# Side-chain requirements of a minibinder against Meloidogyne thioredoxin domain-containing protein 17

The target, from Meloidogyne thioredoxin domain-containing protein 17, had the sequence: MKQIEVFGHDELNKKISELPKDEVIIIYFVGTKLEETGKSWCSDCVKAEPSIEETLLELKALNVIFLVCNVGNKEEWNNPNNPIKMDDKFGIKCIPTMVVFDIEKGCVGKEKLEKDEDFMDSGNIVSFIVSSTH

The starting design, an 81-residue minibinder, had the sequence: NPDRELDEELQKIFEGKSNEELDKLKAIAEFVMAKLLEATDKLAEEGGSQDEIIALLKPYVKFAIFYQAIVKVQRRIAARQ

Here is the predicted structure of the unmutated complex.
């Protein structure tokens, strides 16, 4: 998969606008890494990291964009006015969350990964990515 | 949804099996899934198309559903104890 990283709502929308309109992409929303630890402030995001890393290794040959969106630090995410939370076209409530995004339609698919158990093993994540994009 | 239907039907089948039987079925699914991923890597190295790679990933998805149906049944067995 081709990995792209963005920080915040403006970068997310700018990157989406630069992509081909016929693309269906994966967006993975995470809490921003702390400088002190090199890890997300979000413990659930840290727990998901091994399965996400394994998924990207397993799907290295699949031509689907994997867009990592950093939602901000803990204070920014806990703000109810966080612009990513407020953007209805993504429809996310918690992190980590993985969605499929249809650029032409400008919306996410019906299915998403958002529960802790959704990220416990790479097989479930691979299944979501392949089924959602193909 | 065919995948949800498959998951539900597999769970019905697996409810009647012991944890020992289910562990063996999980091991088979894991082995097949690993072999399918190895085949995608080899196909990509040989210049295989995205359509060919996706054709290998589709049965992988079916085995991942099979595996998760076992996990769901084993969780229910554990919760009864």
């Amino acid at each position: 998969m081709k990995q792209i990283e963005v920080f915040g709502h403006d970068e997310l929308n700018k990157k989406i606008s630069e992509l081909p309109k016929d693309e269906v992409i994966i967006i993975y929303f995470v809490g921003t890494k702390l400088e002190e630890t090199g890890k997300s402030w979000c413990s659930d995001c840290v727990k998901a990291e091994p399965s996400i890393e394994e998924t990207l290794l397993e799907l290295k040959a699949l031509n689907v964009i994997f867009l990592v969106c950093n939602v901000g630090n803990k204070e920014e995410w806990n703000n109810p006015n966080n612009p990513i939370k407020m953007d209805d076209k993504f429809g996310i409530k918690c992190i980590p969350t993985m969605v499929v995004f249809d650029i032409e339609k400008g919306c996410v698919g019906k299915e998403k990964l958002e529960k802790d158990e959704d990220f416990m093993d790479s097989g479930n994540i691979v299944s979501f990515i392949v089924s959602s994009t193909h | 949804n065919p995948d949800r239907e498959l998951d539900e039907e597999l769970q019905k089948i697996f409810e009647g099996k012991s944890n020992e039987e289910l562990d063996k079925l999980k091991a088979i699914a894991e082995f097949v899934m690993a072999k399918l991923l190895e085949a995608t890597d080899k196909l990509a190295e040989e210049g295989g198309s995205q359509d060919e790679i996706i054709a290998l990933l589709k049965p992988y998805v079916k085995f991942a559903i099979f595996y998760q149906a076992i996990v769901k049944v084993q969780r229910r067995i554990a919760a009864r104890q």

The site on the target comprised a helix bearing Glu58 and Leu59, the following loop from Lys60 to Asn63, and a second helix bearing Val126, Ser127 and Val130. Helix 3 of the binder lay across this surface, presenting Ile53, Ile54, Leu57, Tyr60 and Val61. On either side of them, binder Gln50 hydrogen-bonded to the backbone of the target loop and binder Gln68 to target Asp121. Leu37, in binder helix 2, rested on target Glu58, while Arg4, in binder helix 1, formed a salt bridge with target Glu111.

All structures were computed, and the consequence of each replacement was estimated from the predicted complex rather than measured. Each mutant was made from, and compared with, the best design so far, initially the starting design, and was carried forward only if predicted affinity increased.

## The centre of helix 3 and its flanks

The replacement L57D greatly decreased predicted affinity. Binder Leu57 had sat against target Leu59, Leu62 and Val130, and the mutant could not be placed reliably on the target. A carboxylate is costly to strip of water, and this hydrophobic patch presumably offered nothing in return.

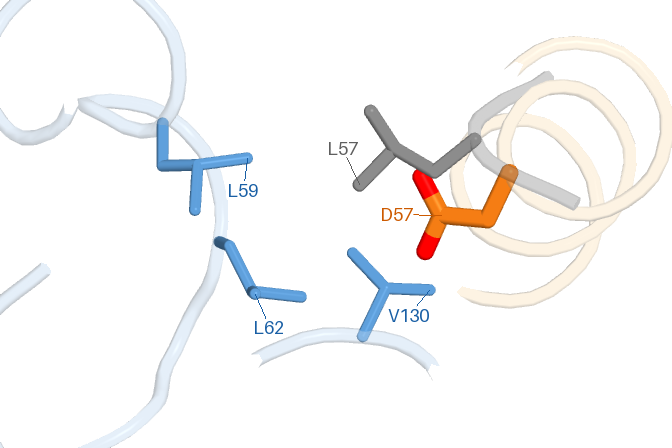
L57D laid onto the earlier design's pose beside target Leu59, Leu62 and Val130, with the old side chain gray, the new one orange and target residues blue. Dashes in these pictures mark polar contacts in a single prediction; the text counts only contacts that most of the models share.

Predicted affinity decreased in the mutant I54L/V61L. Binder Leu54 kept the contacts with target Leu62 and His134, and Leu61 reached target Val126 as well as Ser127 and Val130. However, binder Leu57 lost target Val130, binder Tyr60 shifted from target Val126 to Glu58, and the salt bridge of binder Arg4 disappeared. The differently shaped side chains may have disturbed neighbouring packing, although neither replacement was tested alone.

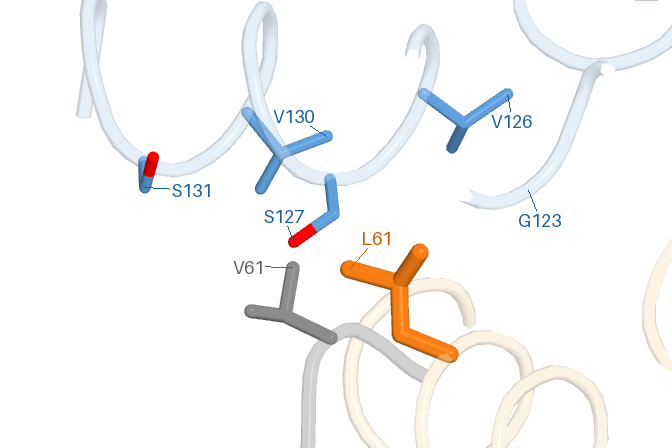
V61L with target Val126, Ser127 and Val130.

D41Q/K58Q left predicted affinity essentially unchanged. In binder helix 2, Gln41 settled against target Lys60, which the aspartate had only grazed, while binder position 58 stayed at the fringe of target His134. Neither original charge appeared important.

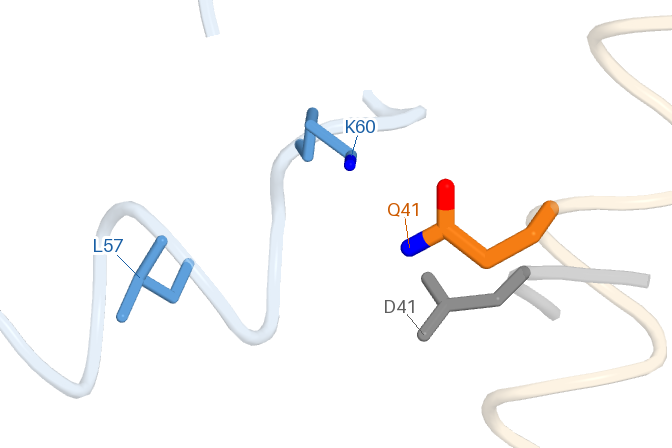
D41Q with the target's Leu57 and Lys60.

With K58L/R75L, predicted affinity fell sharply. Binder Lys58 had made only marginal contact with target His134, as had Arg75, farther along helix 3, with target Glu117 and Met120. Such slight contacts did not explain why no dependable complex was predicted, and the pair did not show which replacement was responsible.

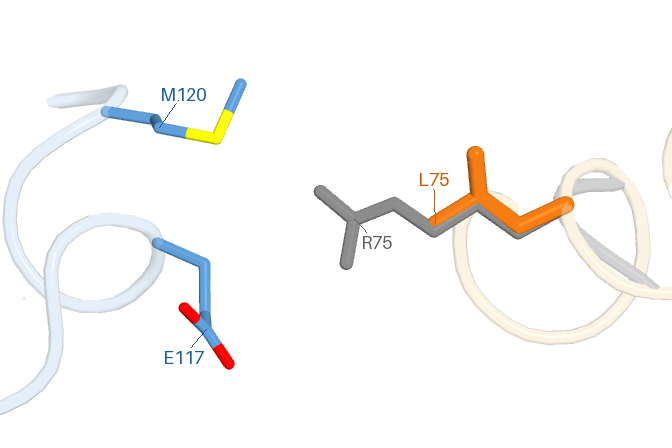
R75L superimposed on the earlier design's pose, near target Glu117 and Met120.

V61A made no appreciable difference to predicted affinity. Like valine, binder Ala61 touched target Ser127 and Val130, suggesting that a methyl group was enough here. Elsewhere, binder Asp3 gained a hydrogen bond to target Ser127 and binder Tyr60 met target Glu58, while binder Arg4 lost its salt bridge.

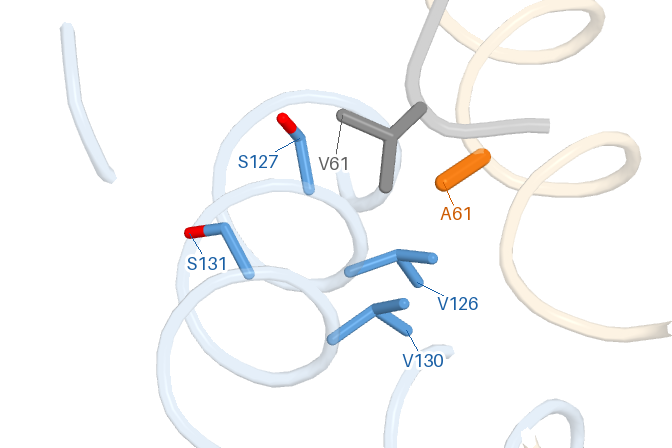
V61A with target Val126, Ser127, Val130 and Ser131.

## The target's Lys60–Asn63 loop and the periphery

The triple mutant L37K/Q50L/I54V showed a large decrease in predicted affinity, and its placement was uncertain. Binder Leu50 could not reproduce the glutamine's hydrogen bonds to the backbone of target Ala61 and Asn63. At the same time, Val54 shortened the side chain that had met target Leu62 and His134, and Lys37 replaced the leucine resting on target Glu58. Any of these could have contributed.

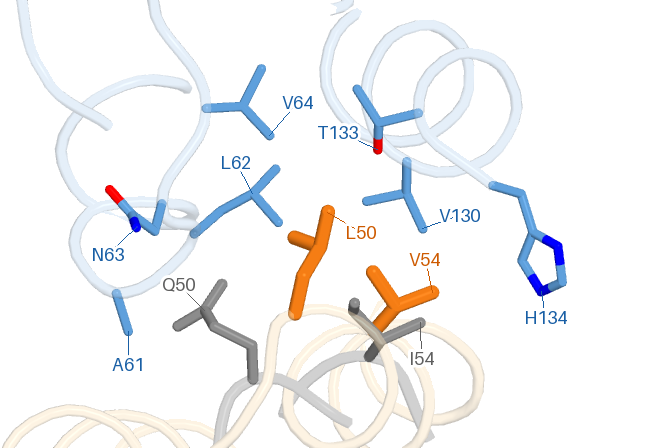
Q50L and I54V with target residues including Ala61, Leu62, Asn63 and His134.

Predicted affinity held steady with A44D. The alanine in binder helix 2 had scarcely reached target Ala61, whereas the aspartate lay against it. A charge was probably tolerated because this edge of the interface remained open to water.

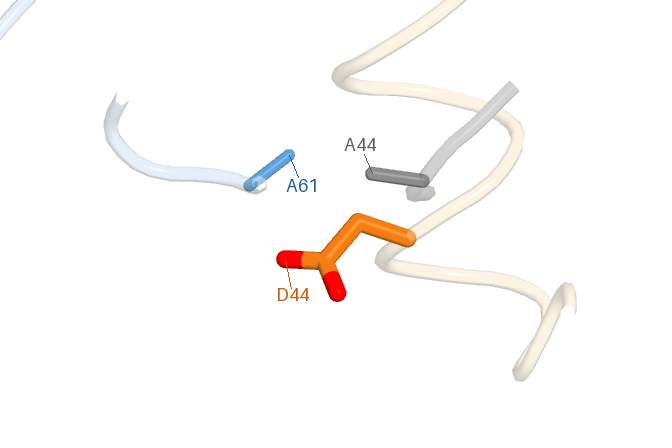
A44D beside target Ala61.

The mutant D41G was about level with the best design so far in predicted affinity. Glycine gave up the aspartate's glancing contact with target Lys60. Binder Arg4 lost its salt bridge, while binder Asp3, Tyr60 and Val61 gained contacts with target Ser127, Glu58 and Val126, respectively. Together with the glutamine mutant, this suggested that little depended on side chain 41.

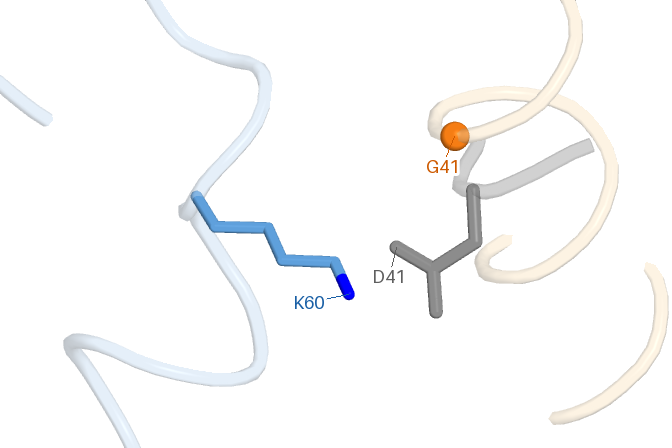
D41G beside target Lys60.

I54T/R75I lowered predicted affinity substantially and yielded no reliable binding mode. Threonine put a smaller, more polar side chain where binder Ile54 had met target Leu62 and His134, while isoleucine removed the positive charge near target Glu117. This mutant alone could not separate the two effects.

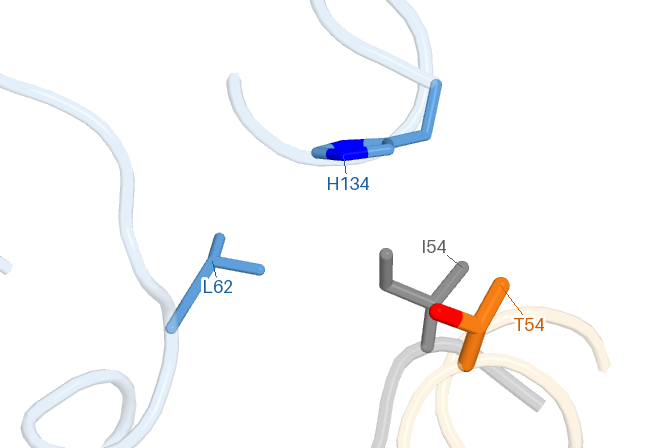
I54T laid onto the earlier design's pose, with target Leu62 and His134.

For D3E/I53K, predicted affinity dropped steeply, and the modelled complex became uncertain. Asp3, in the binder's N-terminal loop, had only brushed target Ser131, and glutamate preserved its charge. Replacing Ile53, which had leaned on target Ala61, with a charged lysine seemed the likelier cause, though it was not isolated.

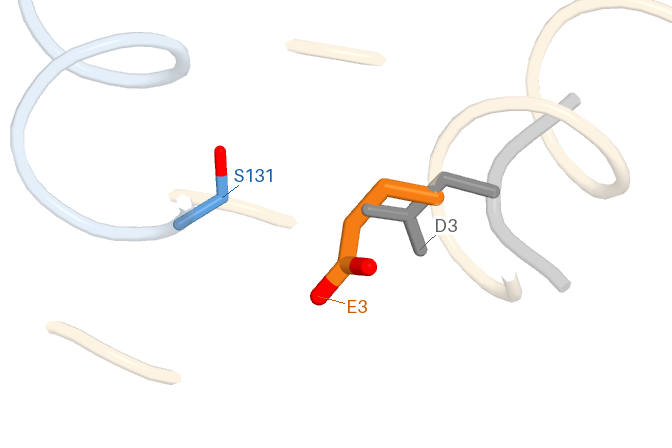
D3E beside target Ser131.

## Helix 3 along the target's Glu117–Val126 segment

Y60F had little effect on predicted affinity. Binder Phe60 retained the tyrosine's contact with target Val126 and added one with Glu58, so the hydroxyl appeared dispensable. Binder Asp3 and Val61 gained contacts with target Ser127 and Val126, respectively, and binder Arg4 again lost its salt bridge.

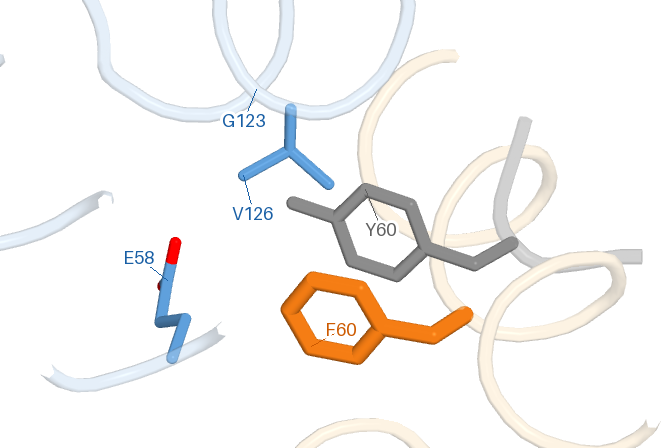
Y60F with target Glu58 and Val126.

On its own, R75I caused a large decrease in predicted affinity, leaving no trustworthy placement. The faint contacts of binder Arg75 with target Glu117 and Met120 did not account for this, although longer-range attraction to the acidic segment was a possibility. Loss of the arginine could thus have sufficed to impair both earlier mutants that lacked it.

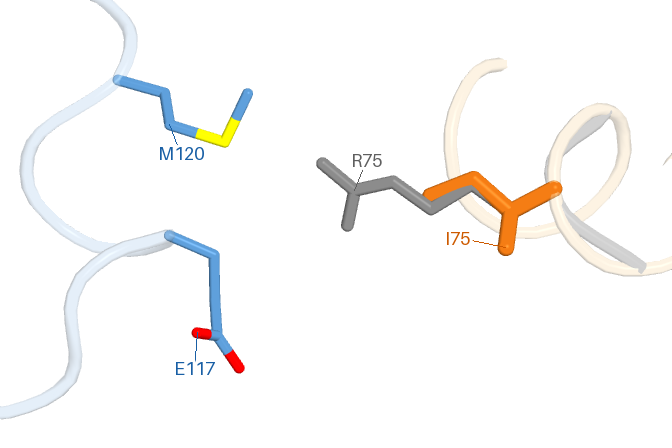
R75I superimposed on the earlier design's pose, near target Glu117 and Met120.

Q68Y/V75 combinations were represented by the mutant Q68Y/R75V, in which predicted affinity decreased greatly and the bound position was unresolved. A bulky ring replaced the binder amide that had hydrogen-bonded to target Asp121. Because binder Arg75 was also removed, the effect of the tyrosine itself remained unknown.

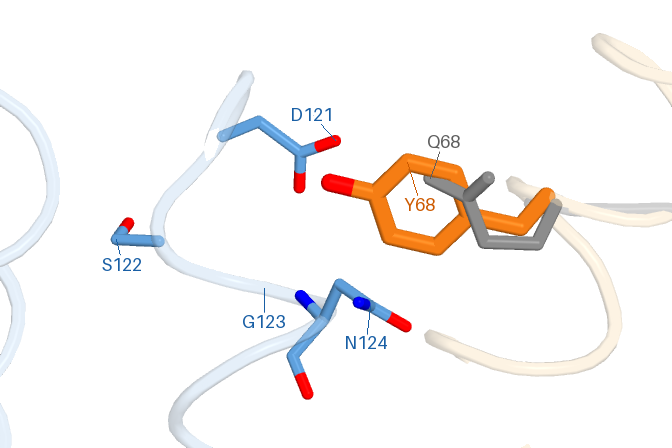
Q68Y laid onto the earlier design's pose, with target Asp121, Ser122, Gly123 and Asn124.

R4N/Y67R increased predicted affinity, and this mutant became the best design so far. Binder Tyr67 had made no persistent contact, whereas Arg67 formed a salt bridge with target Asp121. Binder Asn4, meanwhile, gave up the bridge to target Glu111. Several mutants had lost that bridge without penalty, so the new charge pair was the more plausible source of the gain, but neither replacement was tested separately.

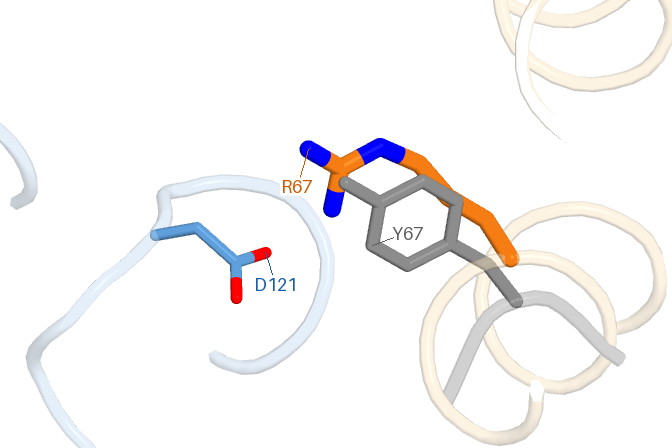
Y67R beside target Asp121.

## The hydrophobic face of helix 3 and its polar continuation

Made in the design carrying R4N/Y67R, I53V/L57G sharply reduced predicted affinity, and no convincing complex emerged. Valine trimmed the side chain that had touched target Ala61, and glycine removed the one that had met target Leu59, Leu62 and Val130. Lost hydrophobic packing was a likely cause, perhaps compounded by glycine's tendency to destabilize helices.

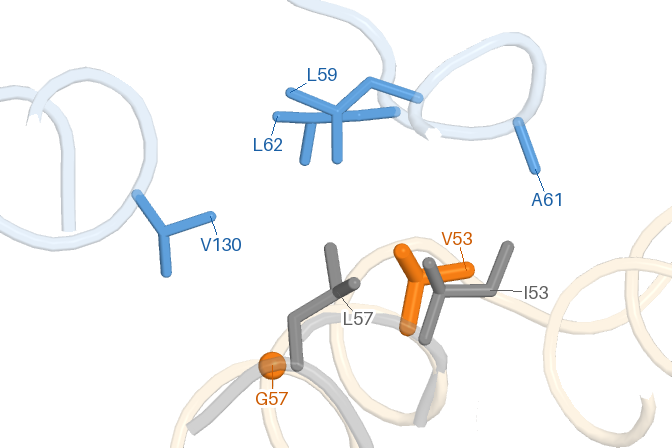
L57G and I53V laid onto the earlier design's pose, with target Leu59, Ala61, Leu62 and Val130.

When V61A was added to R4N/Y67R, predicted affinity rose, and the mutant became the best design so far. Binder Ala61 kept the valine's contact with target Val130 but not with Ser127, while binder Asn1 gained hydrogen bonds to target Glu111 and Asn124. The smaller side chain may have let the binder settle so that its N-terminus engaged. Since V61A had been neutral in the starting design, its benefit evidently depended on the surrounding sequence.

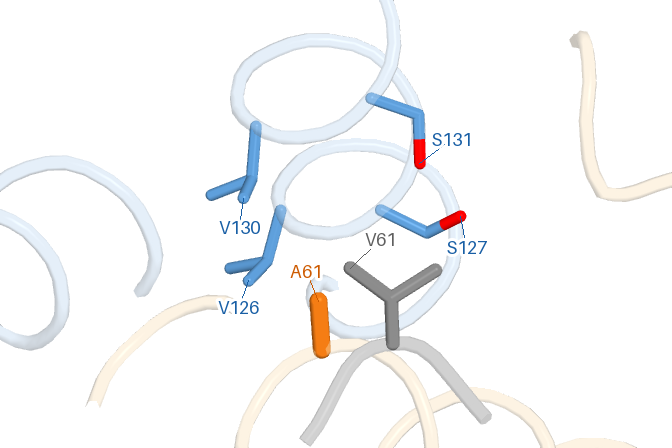
V61A with target Val126, Ser127, Val130 and Ser131.

The mutant N4R/Y60F/V71N brought a further increase in predicted affinity and was carried forward. Binder Asn71 hydrogen-bonded to target Asp121, where valine had made no lasting contact. Binder Arg67 now formed salt bridges with target Glu54 and Glu58 and a hydrogen bond to Ser122. Binder Phe60 lost a hydrogen bond that the tyrosine had by then made to target Glu58, but stayed against Glu58 and Val126, and the restored Arg4 had no stable partner. The extended polar network offered a reasonable explanation, although no single replacement could be credited.

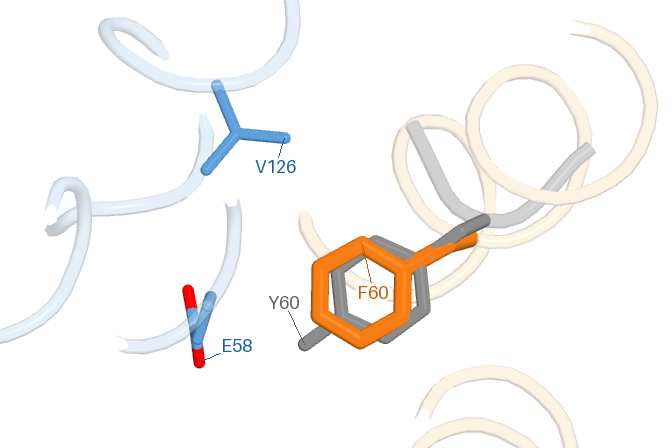
Y60F with target Glu58 and Val126.

L57I/Q68N/R75K produced a large fall in predicted affinity. Binder Ile57 kept target Leu59 and Leu62 but no longer reached Val130. Binder Asn68 hydrogen-bonded to target Asp121 but lost the glutamine's contacts with Gly123 and Asn124. Binder Arg75 had by this stage lain against target Met120 and formed a salt bridge with Asp121, and lysine did neither. The hydrogen bonds of binder Asn1 also vanished. Each replacement preserved chemical class, so shape and reach apparently mattered at one or more of these positions.

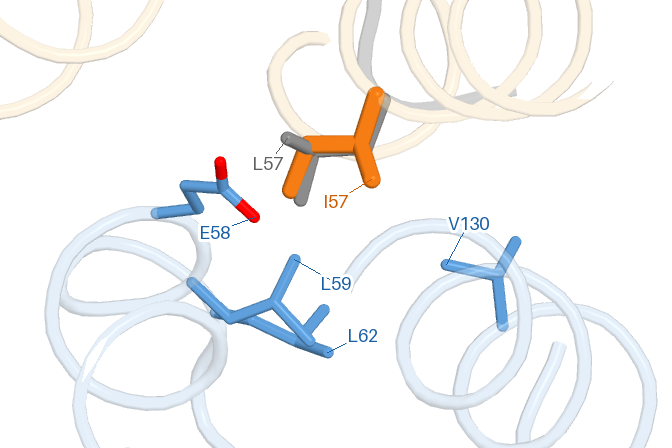
L57I with target Glu58, Leu59, Leu62 and Val130.

## The interface as a whole

The best design overall was the one produced by N4R/Y60F/V71N. With Arg4 restored, it differed from the start by Y60F/V61A/Y67R/V71N, and its predicted affinity was much higher, with a confidently modelled interface.

Its sequence was: NPDRELDEELQKIFEGKSNEELDKLKAIAEFVMAKLLEATDKLAEEGGSQDEIIALLKPFAKFAIFRQAINKVQRRIAARQ

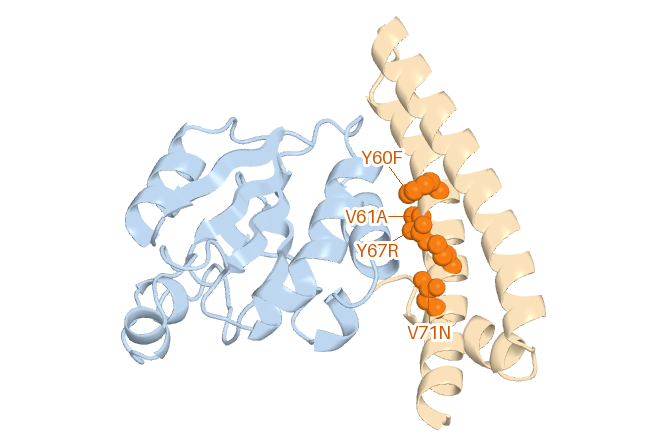
The whole final complex, with the target pale blue, the binder pale orange and the side chains that differ from the start as orange spheres.

The predictions favored a binder helix with a hydrophobic centre and polar contacts on both sides. The centre comprised Leu57 against target Leu59, Leu62 and Val130, isoleucines at 53 and 54 against the target loop, an aromatic ring at 60 and a small side chain at 61. On one side, binder Gln50 supplied an amide to the loop's backbone. On the other, binder Arg67, Gln68, Asn71 and Arg75 offered positive charges and hydrogen bonds to the acidic surface around target Glu54, Glu58 and Asp121. Binder positions 41 and 44 tolerated the replacements tried.

The clearest things to avoid, each shown by a single replacement, were a negative charge at binder position 57 and a hydrophobic residue in place of Arg75, however peripheral that arginine first looked. Less directly, the combined mutants argued against shrinking or adding polarity to positions 53, 54 and 57, enlarging position 61, replacing the glutamines at 50 and 68, and assuming that chemically similar side chains were interchangeable.